The starting design was an antibody Fv, a heavy and a light variable domain, paired with an autotransporter from Escherichia coli. Modelling could not place it on the target with any confidence. All structures here were computed, and every statement about binding is a prediction drawn from a modelled interface, not a measurement.

Target sequence: MATALYSPIALASTVEYGETVDGVVLEKDIQLVYGTANNTKINPGGEQHIKEFGVSSNTEIKGGYQYIEMNGTAEYSVLNDGYQIVQMGGAANQTTLNNGVLQVYGAANDPTIKGGRLIVEKDGITVLAAIEKGGLLEVKEGD

Starting design: VH: EVQLQQSGPELVQPGASVKISCKTSGYPSPKYYIHWVKQSHGKSLEWIGGIYNANDKTSYKQSFKDKATLTVDKSSSTAYMELNSLTSEDSAVYYCATYSGDYWGQGTLVTVSA VL: DILLTQSPAILSVSPGERVSFSCRASQSVGHFLHWFQQRINGSPRLLIEYALHPLSGIPSRFSGSGSGTDFTLTINSVESEDIADYYCQQTTQDPLTFGSGTKLEIK

Predicted starting complex, target first:
């Protein structure tokens, strides 16, 4: 493996404002999304950070983290394990939660909860949540 | 270009209150978050709290909950921090900053003198 | 609260030397660790976000590394304009916290 890449630390990549990327797989990587990221897969150790005005679409979370920051948006995410964290001012639209944790300080709109935990933190908002057998909703103090 | 312009220095007596302003211009969204940070002379930065102007929601470090009050005036794009019951321990430079910390105000010196 | 310990408090080096700043967190902060520069009489300036990502316009001599609890800011070849205080900050949880800082001096 004389030509193998040496990577003793986690790597970060950036989807710049106005750029679009498709089909990235994150494993022990960080993706910073100022632009648009479609069809990203987040495996254990991977992190996607949706920055202000950034958009992700059809992200599959399979054991890592998706962070949705102020004025960032995630559309149609599927959470099969791991975490979707919606920070203040962020929005997660039409997330399907099969397992793992959807934690909401901002807004979760039209989520479908088939398993796992939806946690609505202080001042967090969920609208039109559909909670099926096997899902758990927790609402924290403050609202 | 994003700019945060803070109000000028304040010299105040113990027990008084002061209200510091932070006017934002050039931000590419009408919705944004402002952090407030304290720096005593020769010391590190200390986060006070922040406010999201879309819904006026605030977050405070516990030690500042009874000291600082954060507000916004959306029509003027101005965030405010009021410090009450001032003591010499409140003498510091106070900064406002954007959510990511990529833009900072110039700082407001508050001096509390006996 | 998450305590960030920066060491040493003062670094004194000659121009052109490589210098490293250390930041250690009292618990894991993942990659939610950011580095700031503050020149005398200046406002803080964000240099590195998420431990590894230099902001646009930051000279290439600055780099960041680490994750979890141990983080390093490195200047390859120190220049006189780099005289400043350097702070780390965590953003994993409220309250947001800063390290105590490391002052960089040029001999």
């Amino acid at each position: 493996m004389a030509t193998a890449l040496y990577s003793p630390i986690a790597l970060a990549s950036t989807v710049e404002y106005g750029e679009t990327v498709d089909g990235v797989v994150l494993e022990k990587d960080i993706q910073l999304v100022y632009g648009t990221a479609n069809n990203t897969k987040i495996n254990p150790g991977g992190e996607q950070h949706i920055k202000e005005f950034g958009v992700s679409s059809n992200t599959e979370i399979k054991g890592g983290y998706q962070y949705i920051e102020m004025n960032g948006t995630a559309e149609y995410s599927v959470l099969n394990d791991g975490y979707q964290i919606v920070q203040m001012g962020g929005a997660a639209n039409q997330t399907t939660l099969n397992n793992g944790v959807l934690q909401v300080y901002g807004a979760a709109n039209d989520p479908t909860i088939k398993g796992g935990r939806l946690i609505v933190e202080k001042d967090g908002i969920t609208v039109l949540a559909a909670i099926e057998k096997g899902g758990l909703l927790e609402v924290k103090e403050g609202d | 270009e994003v700019q945060l312009q803070q109000s000028g220095p304040e010299l105040v007596q113990p027990g008084a209150s002061v209200k510091i302003s932070c006017k934002t211009s050039g931000y590419p969204s009408p919705k944004y978050y402002i952090h407030w940070v304290k720096q005593s002379h020769g010391k590190s930065l200390e986060w006070i709290g922040g406010i999201y102007n879309a819904n006026d929601k605030t977050s405070y470090k516990q030690s500042f909950k009874d000291k600082a009050t954060l507000t916004v005036d959306k029509s003027s794009s101005t965030a405010y921090m009021e410090l009450n019951s001032l003591t010499s321990e409140d003498s510091a430079v106070y900064y406002c900053a954007t959510y990511s910390g990529d833009y900072w105000g110039q700082g407001t010196l508050v001096t509390v003198s006996a | 609260d998450i305590l960030l310990t920066q060491s040493p408090a003062i670094l004194s080096v000659s121009p052109g030397e490589r210098v490293s700043f250390s930041c250690r967190a009292s618990q894991s902060v993942g990659h939610f660790l950011h580095w700031f520069q503050q020149r005398i009489n200046g406002s803080p300036r964000l240099l590195i976000e998420y431990a590894l990502h230099p902001l646009s316009g930051i000279p290439s001599r600055f780099s960041g590394s680490g994750s979890g609890t141990d983080f390093t800011l490195t200047i390859n070849s120190v220049e006189s304009e780099d005289i400043a205080d350097y702070y780390c900050q965590q953003t994993t949880q409220d309250p947001l916290t800063f390290g105590s800082g490391t002052k960089l001096e040029i001999k």

Numbering runs sequentially along each chain, and antibody residues are marked heavy or light. Each mutant was built on and compared with the reference, the best design up to that point.

The first mutant, heavy S29W/S100W, had lower predicted affinity than the start. It replaced small serines in CDR-H1 and CDR-H3 with tryptophans. Their large rings can bury much surface, but the antibody still had no settled position.

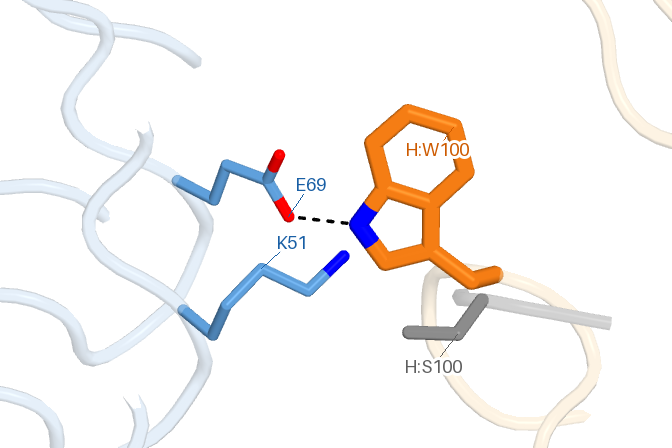
Heavy S100W near target K51 and E69, with the old side chain gray, the new one orange and target residues blue, as in all close-ups. Only one of the repeated predictions is pictured each time, with dashes for its possible hydrogen bonds; the text goes by what most predictions agree on, which may be fewer bonds.

With heavy Y52P/S100A, predicted binding was reduced. A CDR-H2 aromatic ring became a rigid proline, and CDR-H3 lost a hydroxyl. Neither model gave dependable contacts to explain the result.

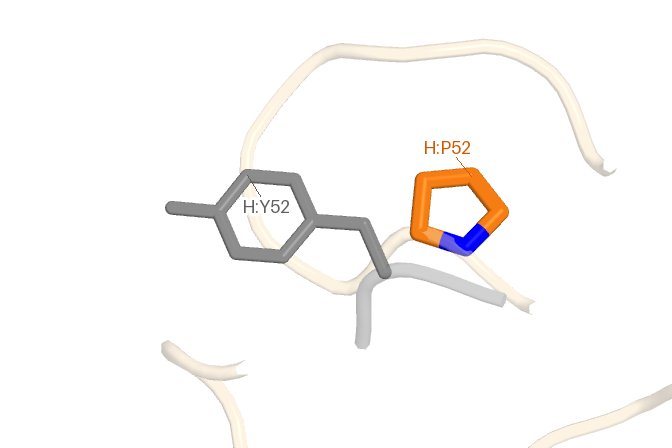
Heavy Y52P, with the old binder laid onto the new pose and no target residue close enough to draw.

Heavy S29I with light H31M was inferior by the predicted score. Both mutations put hydrophobic side chains in place of polar ones, in CDR-H1 and CDR-L1, and the placement remained uncertain.

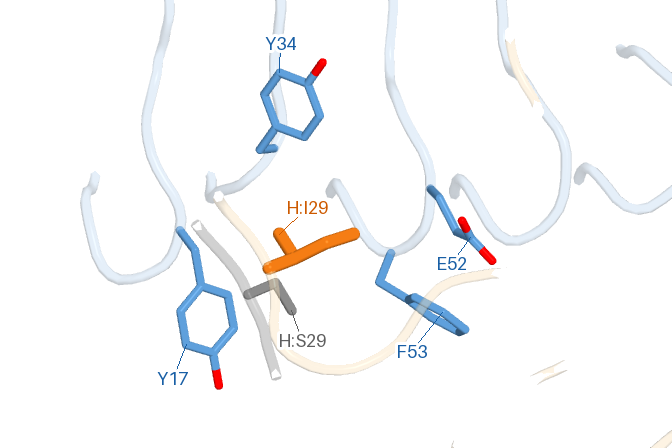
Heavy S29I near target Y17, Y34, E52 and F53, with the old binder laid onto the new pose.

For light E49R/L52V, predicted affinity fell. This mutant reversed a framework charge just before CDR-L2 and shortened a side chain within that loop. Without a reliable pose, the loss could not be traced to either.

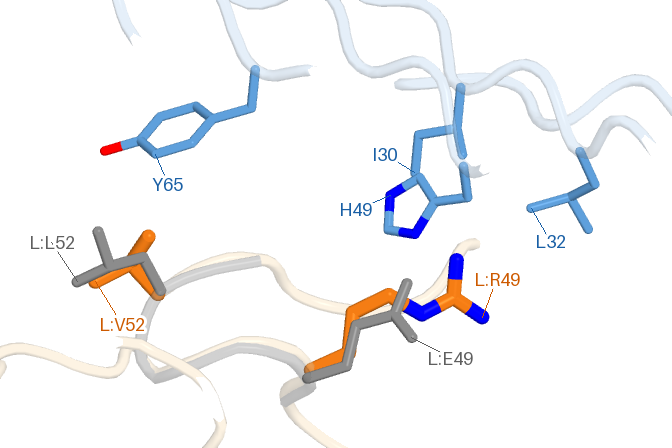
Light E49R/L52V near target I30, L32, H49 and Y65, with the old binder laid onto the new pose.

Heavy S29Y/K57R lowered predicted affinity. It added a ring to CDR-H1 and kept a positive charge in CDR-H2, without settling the pose. Like tryptophan and isoleucine, tyrosine at heavy 29 came with a second mutation, so its own effect was unknown.

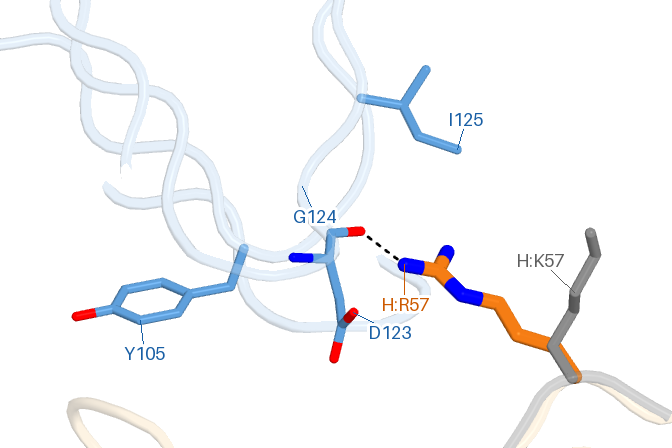
Heavy K57R near target Y105, D123, G124 and I125, with the old binder laid onto the new pose.

Predicted binding with heavy Y27F/Y99Q was reduced. CDR-H1 lost a hydroxyl and CDR-H3 traded a ring for an amide, but no trustworthy interface emerged. The starting design remained the reference.

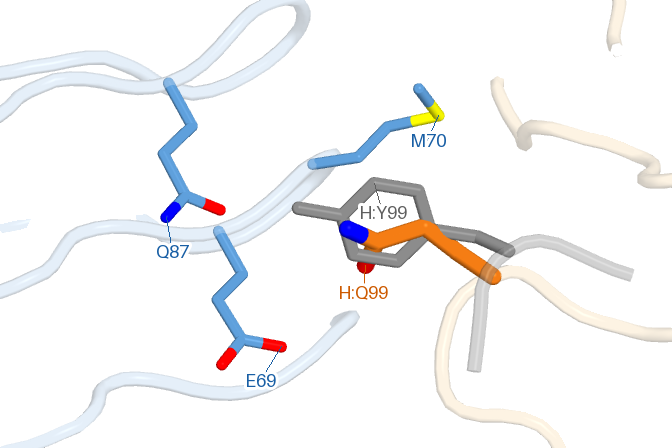
Heavy Y99Q near target E69, M70 and Q87.

With light H53V, predicted affinity rose sharply, and this mutant became the reference. The antibody now had a definite pose, in which the CDR-L2 valine lay against L32 on a target strand. A compact, nonpolar side chain probably suited that leucine better than the larger, polar histidine. Because the mutation came alone, the gain could be credited to it.

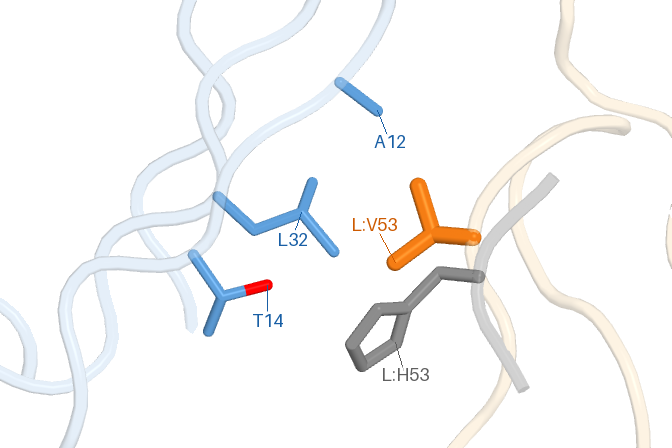
Light H53V near target A12, T14 and L32.

Heavy D102N with light Y50F improved predicted binding, and both were carried forward. In CDR-L2, light Y50 had rested on target L32 and H49 and hydrogen-bonded to target E69. Phenylalanine gave up that bond, kept both packing partners and also touched target K51, suggesting that the ring mattered more than its hydroxyl. Heavy 102, in CDR-H3, had no consistent target contact before or after. Removing its negative charge may have helped near an acidic surface, but the two effects could not be separated.

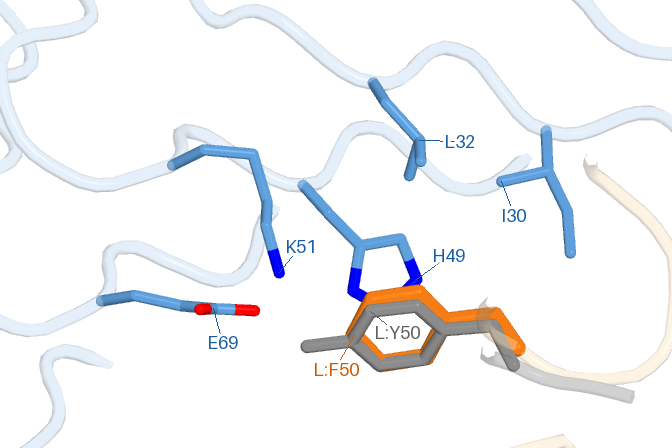
Light Y50F near target I30, L32, H49, K51 and E69.

Predicted affinity for heavy N53S with light L55R was higher, making it the new reference. The CDR-L2 leucine had made no lasting contact, whereas arginine formed a salt bridge with target E16 and lay against target Y34. Its length and positive charge suited these loop residues and offered the likelier explanation, since heavy 53 in CDR-H2 had no stable contact in either form. Elsewhere, heavy N102 gained a hydrogen bond to target Y34, while light H31 lost its packing against target E47.

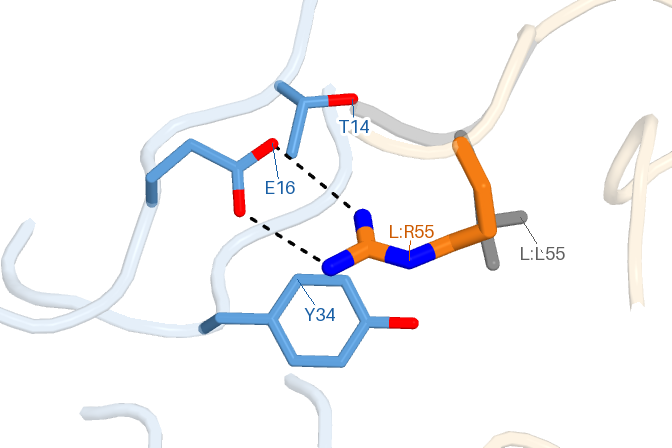
Light L55R near target T14, E16 and Y34.

Heavy Y32P/Y52N was superior by the predicted score and took over as the reference. In CDR-H1, heavy Y32 had only grazed target M70 and N71, whereas proline sat against target F53, a common pairing of proline with an aromatic ring. In CDR-H2, heavy Y52 had covered target M70, M88 and G89. The smaller asparagine kept M70 and hydrogen-bonded to target N71.

Neighbouring contacts changed too. Heavy Y27 and P28 gained packing against target Y17, to which heavy Y27 also formed a hydrogen bond. Lost were the heavy K31 backbone bond to target N71, the heavy Y33 contact with target M88 and the heavy K57 salt bridge to target D123. Removing the two bulky rings may have let CDR-H1 settle more favorably against target Y17 and F53.

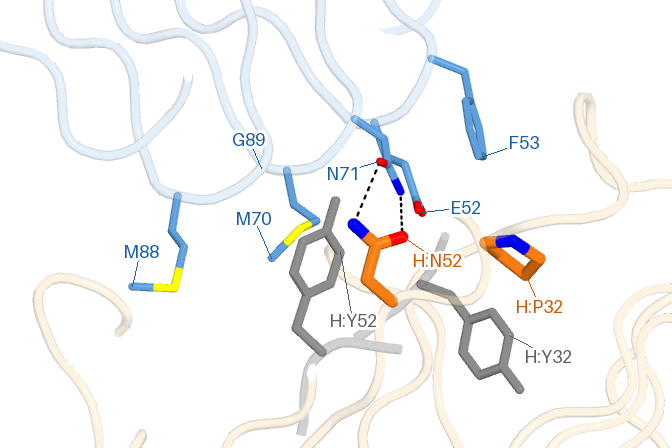
Heavy Y32P/Y52N near target E52, F53, M70, N71, M88 and G89.

With heavy Y33W/S100G, predicted affinity fell steeply. Heavy Y33, in CDR-H1, had touched target M70 and bonded through its backbone to target E52. Tryptophan kept M70 and reached M88 but lost the bond. Glycine at heavy 100 gave up serine's packing on target Y34 and its hydrogen bond to target K51. Heavy Y27 also let go of target Y17, and heavy P32 of target F53. A regained bond from heavy N102 to target Y34 evidently did not compensate, and the reference stood.

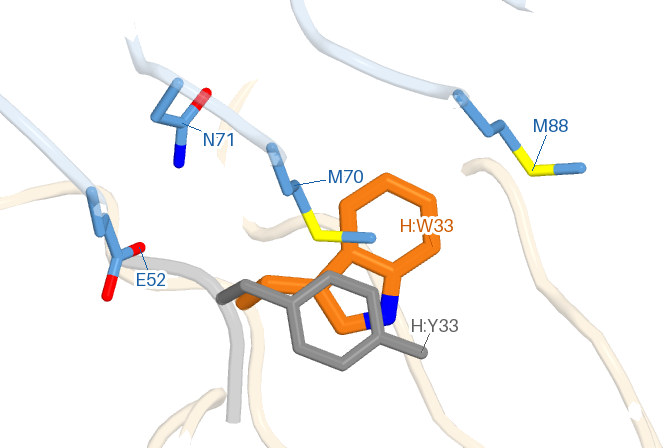
Heavy Y33W near target E52, M70, N71 and M88.

Heavy Y27K with light E49F had far lower predicted affinity. Heavy Y27 had nestled against target Y17, E52 and F53, hydrogen-bonding to the first two. Light E49 had touched target L32 and Y34, with a hydrogen bond to Y34 and a salt bridge to target K51. Lysine lacked the ring and phenylalanine lacked the charge, so either could have been costly. The mutant could no longer be placed reliably.

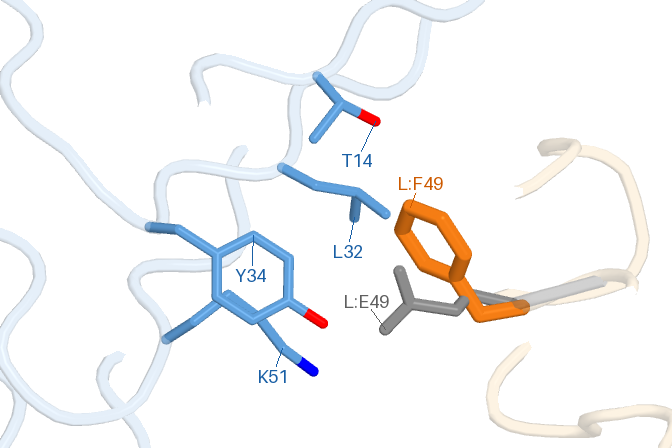
Light E49F near target T14, L32, Y34 and K51, with the mutant laid onto the earlier design's pose.

For heavy P28I/P32L, predicted binding was greatly reduced. Isoleucine kept the contacts of heavy P28 with target Y17 and F53, but leucine at heavy 32 left F53 and merely brushed target E52 and N71. Heavy Y27 lost both hydrogen bonds and its packing on target Y17, although heavy N102 gained a bond to target Y34. Proline restricts the backbone, so one or both prolines may have held CDR-H1 in a shape that presented heavy Y27 well.

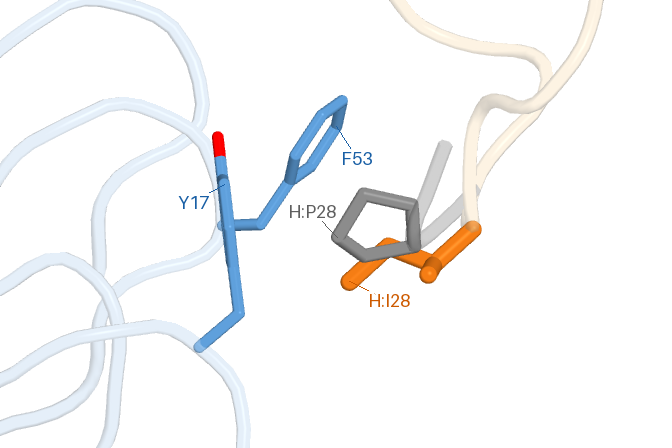
Heavy P28I near target Y17 and F53.

Heavy Y33I with light V53I was far inferior by the predicted score. The pose became uncertain, leaving no dependable counterpart to the heavy Y33 contacts with target E52 and M70. Light V53 had fitted against target A12, I30 and L32 in the reference. Isoleucine's extra carbon may have crowded that patch, which would agree with valine's advantage over histidine, but losing the heavy Y33 ring could equally have been responsible.

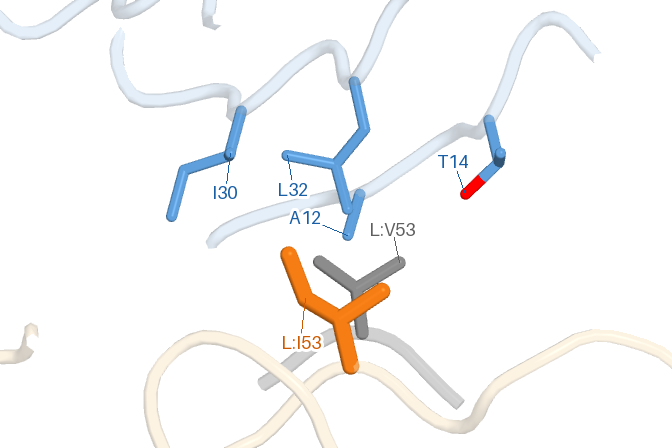
Light V53I near target A12, T14, I30 and L32.

Heavy Y27F/S100Y brought a large fall in predicted affinity. Without its hydroxyl, heavy 27 lost target Y17 and E52 and kept only F53. Tyrosine at heavy 100 lay against target K51 and E69 and hydrogen-bonded to E69, but gave up serine's bond to K51 and contact with target Y34. The antibody shifted, and heavy N52 lost target M70 while heavy Y99 lost target E52 and E69. The larger side chain may have pushed the antibody aside, or the missing hydroxyl may have loosened it.

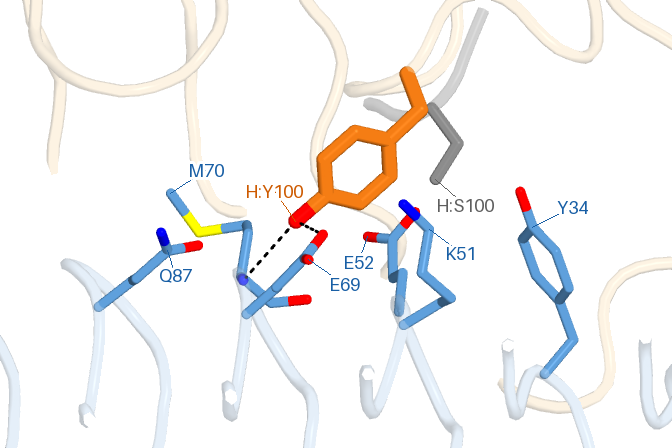
Heavy S100Y near target Y34, K51, E52, E69, M70 and Q87.

The best design overall carried heavy Y32P/Y52N/N53S/D102N and light Y50F/H53V/L55R. Its predicted affinity was far higher than at the start, and its interface was modelled with confidence.

Final design: VH: EVQLQQSGPELVQPGASVKISCKTSGYPSPKPYIHWVKQSHGKSLEWIGGINSANDKTSYKQSFKDKATLTVDKSSSTAYMELNSLTSEDSAVYYCATYSGNYWGQGTLVTVSA VL: DILLTQSPAILSVSPGERVSFSCRASQSVGHFLHWFQQRINGSPRLLIEFALVPRSGIPSRFSGSGSGTDFTLTINSVESEDIADYYCQQTTQDPLTFGSGTKLEIK

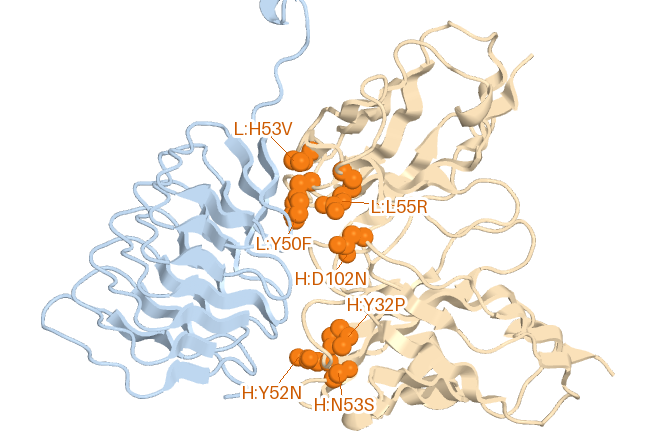
The whole final complex, with the target pale blue, the binder pale orange and side chains that differ from the start as orange spheres.

On the target's strands, the predictions favor nonpolar packing: a compact valine at light 53 against target A12, I30 and L32, which was the only mutation tested alone, and a ring at light 50 against target L32 and H49. Nearby, light F32 rested on target H49 and Y67, and light H31 hydrogen-bonded to target E47. Around this patch they favor matched charges, with light E49 facing target K51 and light R55 facing target E16, supported by a hydrogen bond from light S56.

Along the target's loops, they favor tyrosine at heavy 27 and prolines at heavy 28 and 32 for the surface formed by target Y17, E52 and F53. Tyrosines at heavy 33 and 99 and asparagine at heavy 52 suit the region around target M70, and a small hydroxyl at heavy 100 suits target Y34 and K51. Though the evidence came from paired mutations, the predictions argue against removing the heavy Y27 hydroxyl or the light E49 charge, replacing the CDR-H1 prolines or heavy Y33, enlarging light V53, and making heavy S100 either bulkier or smaller.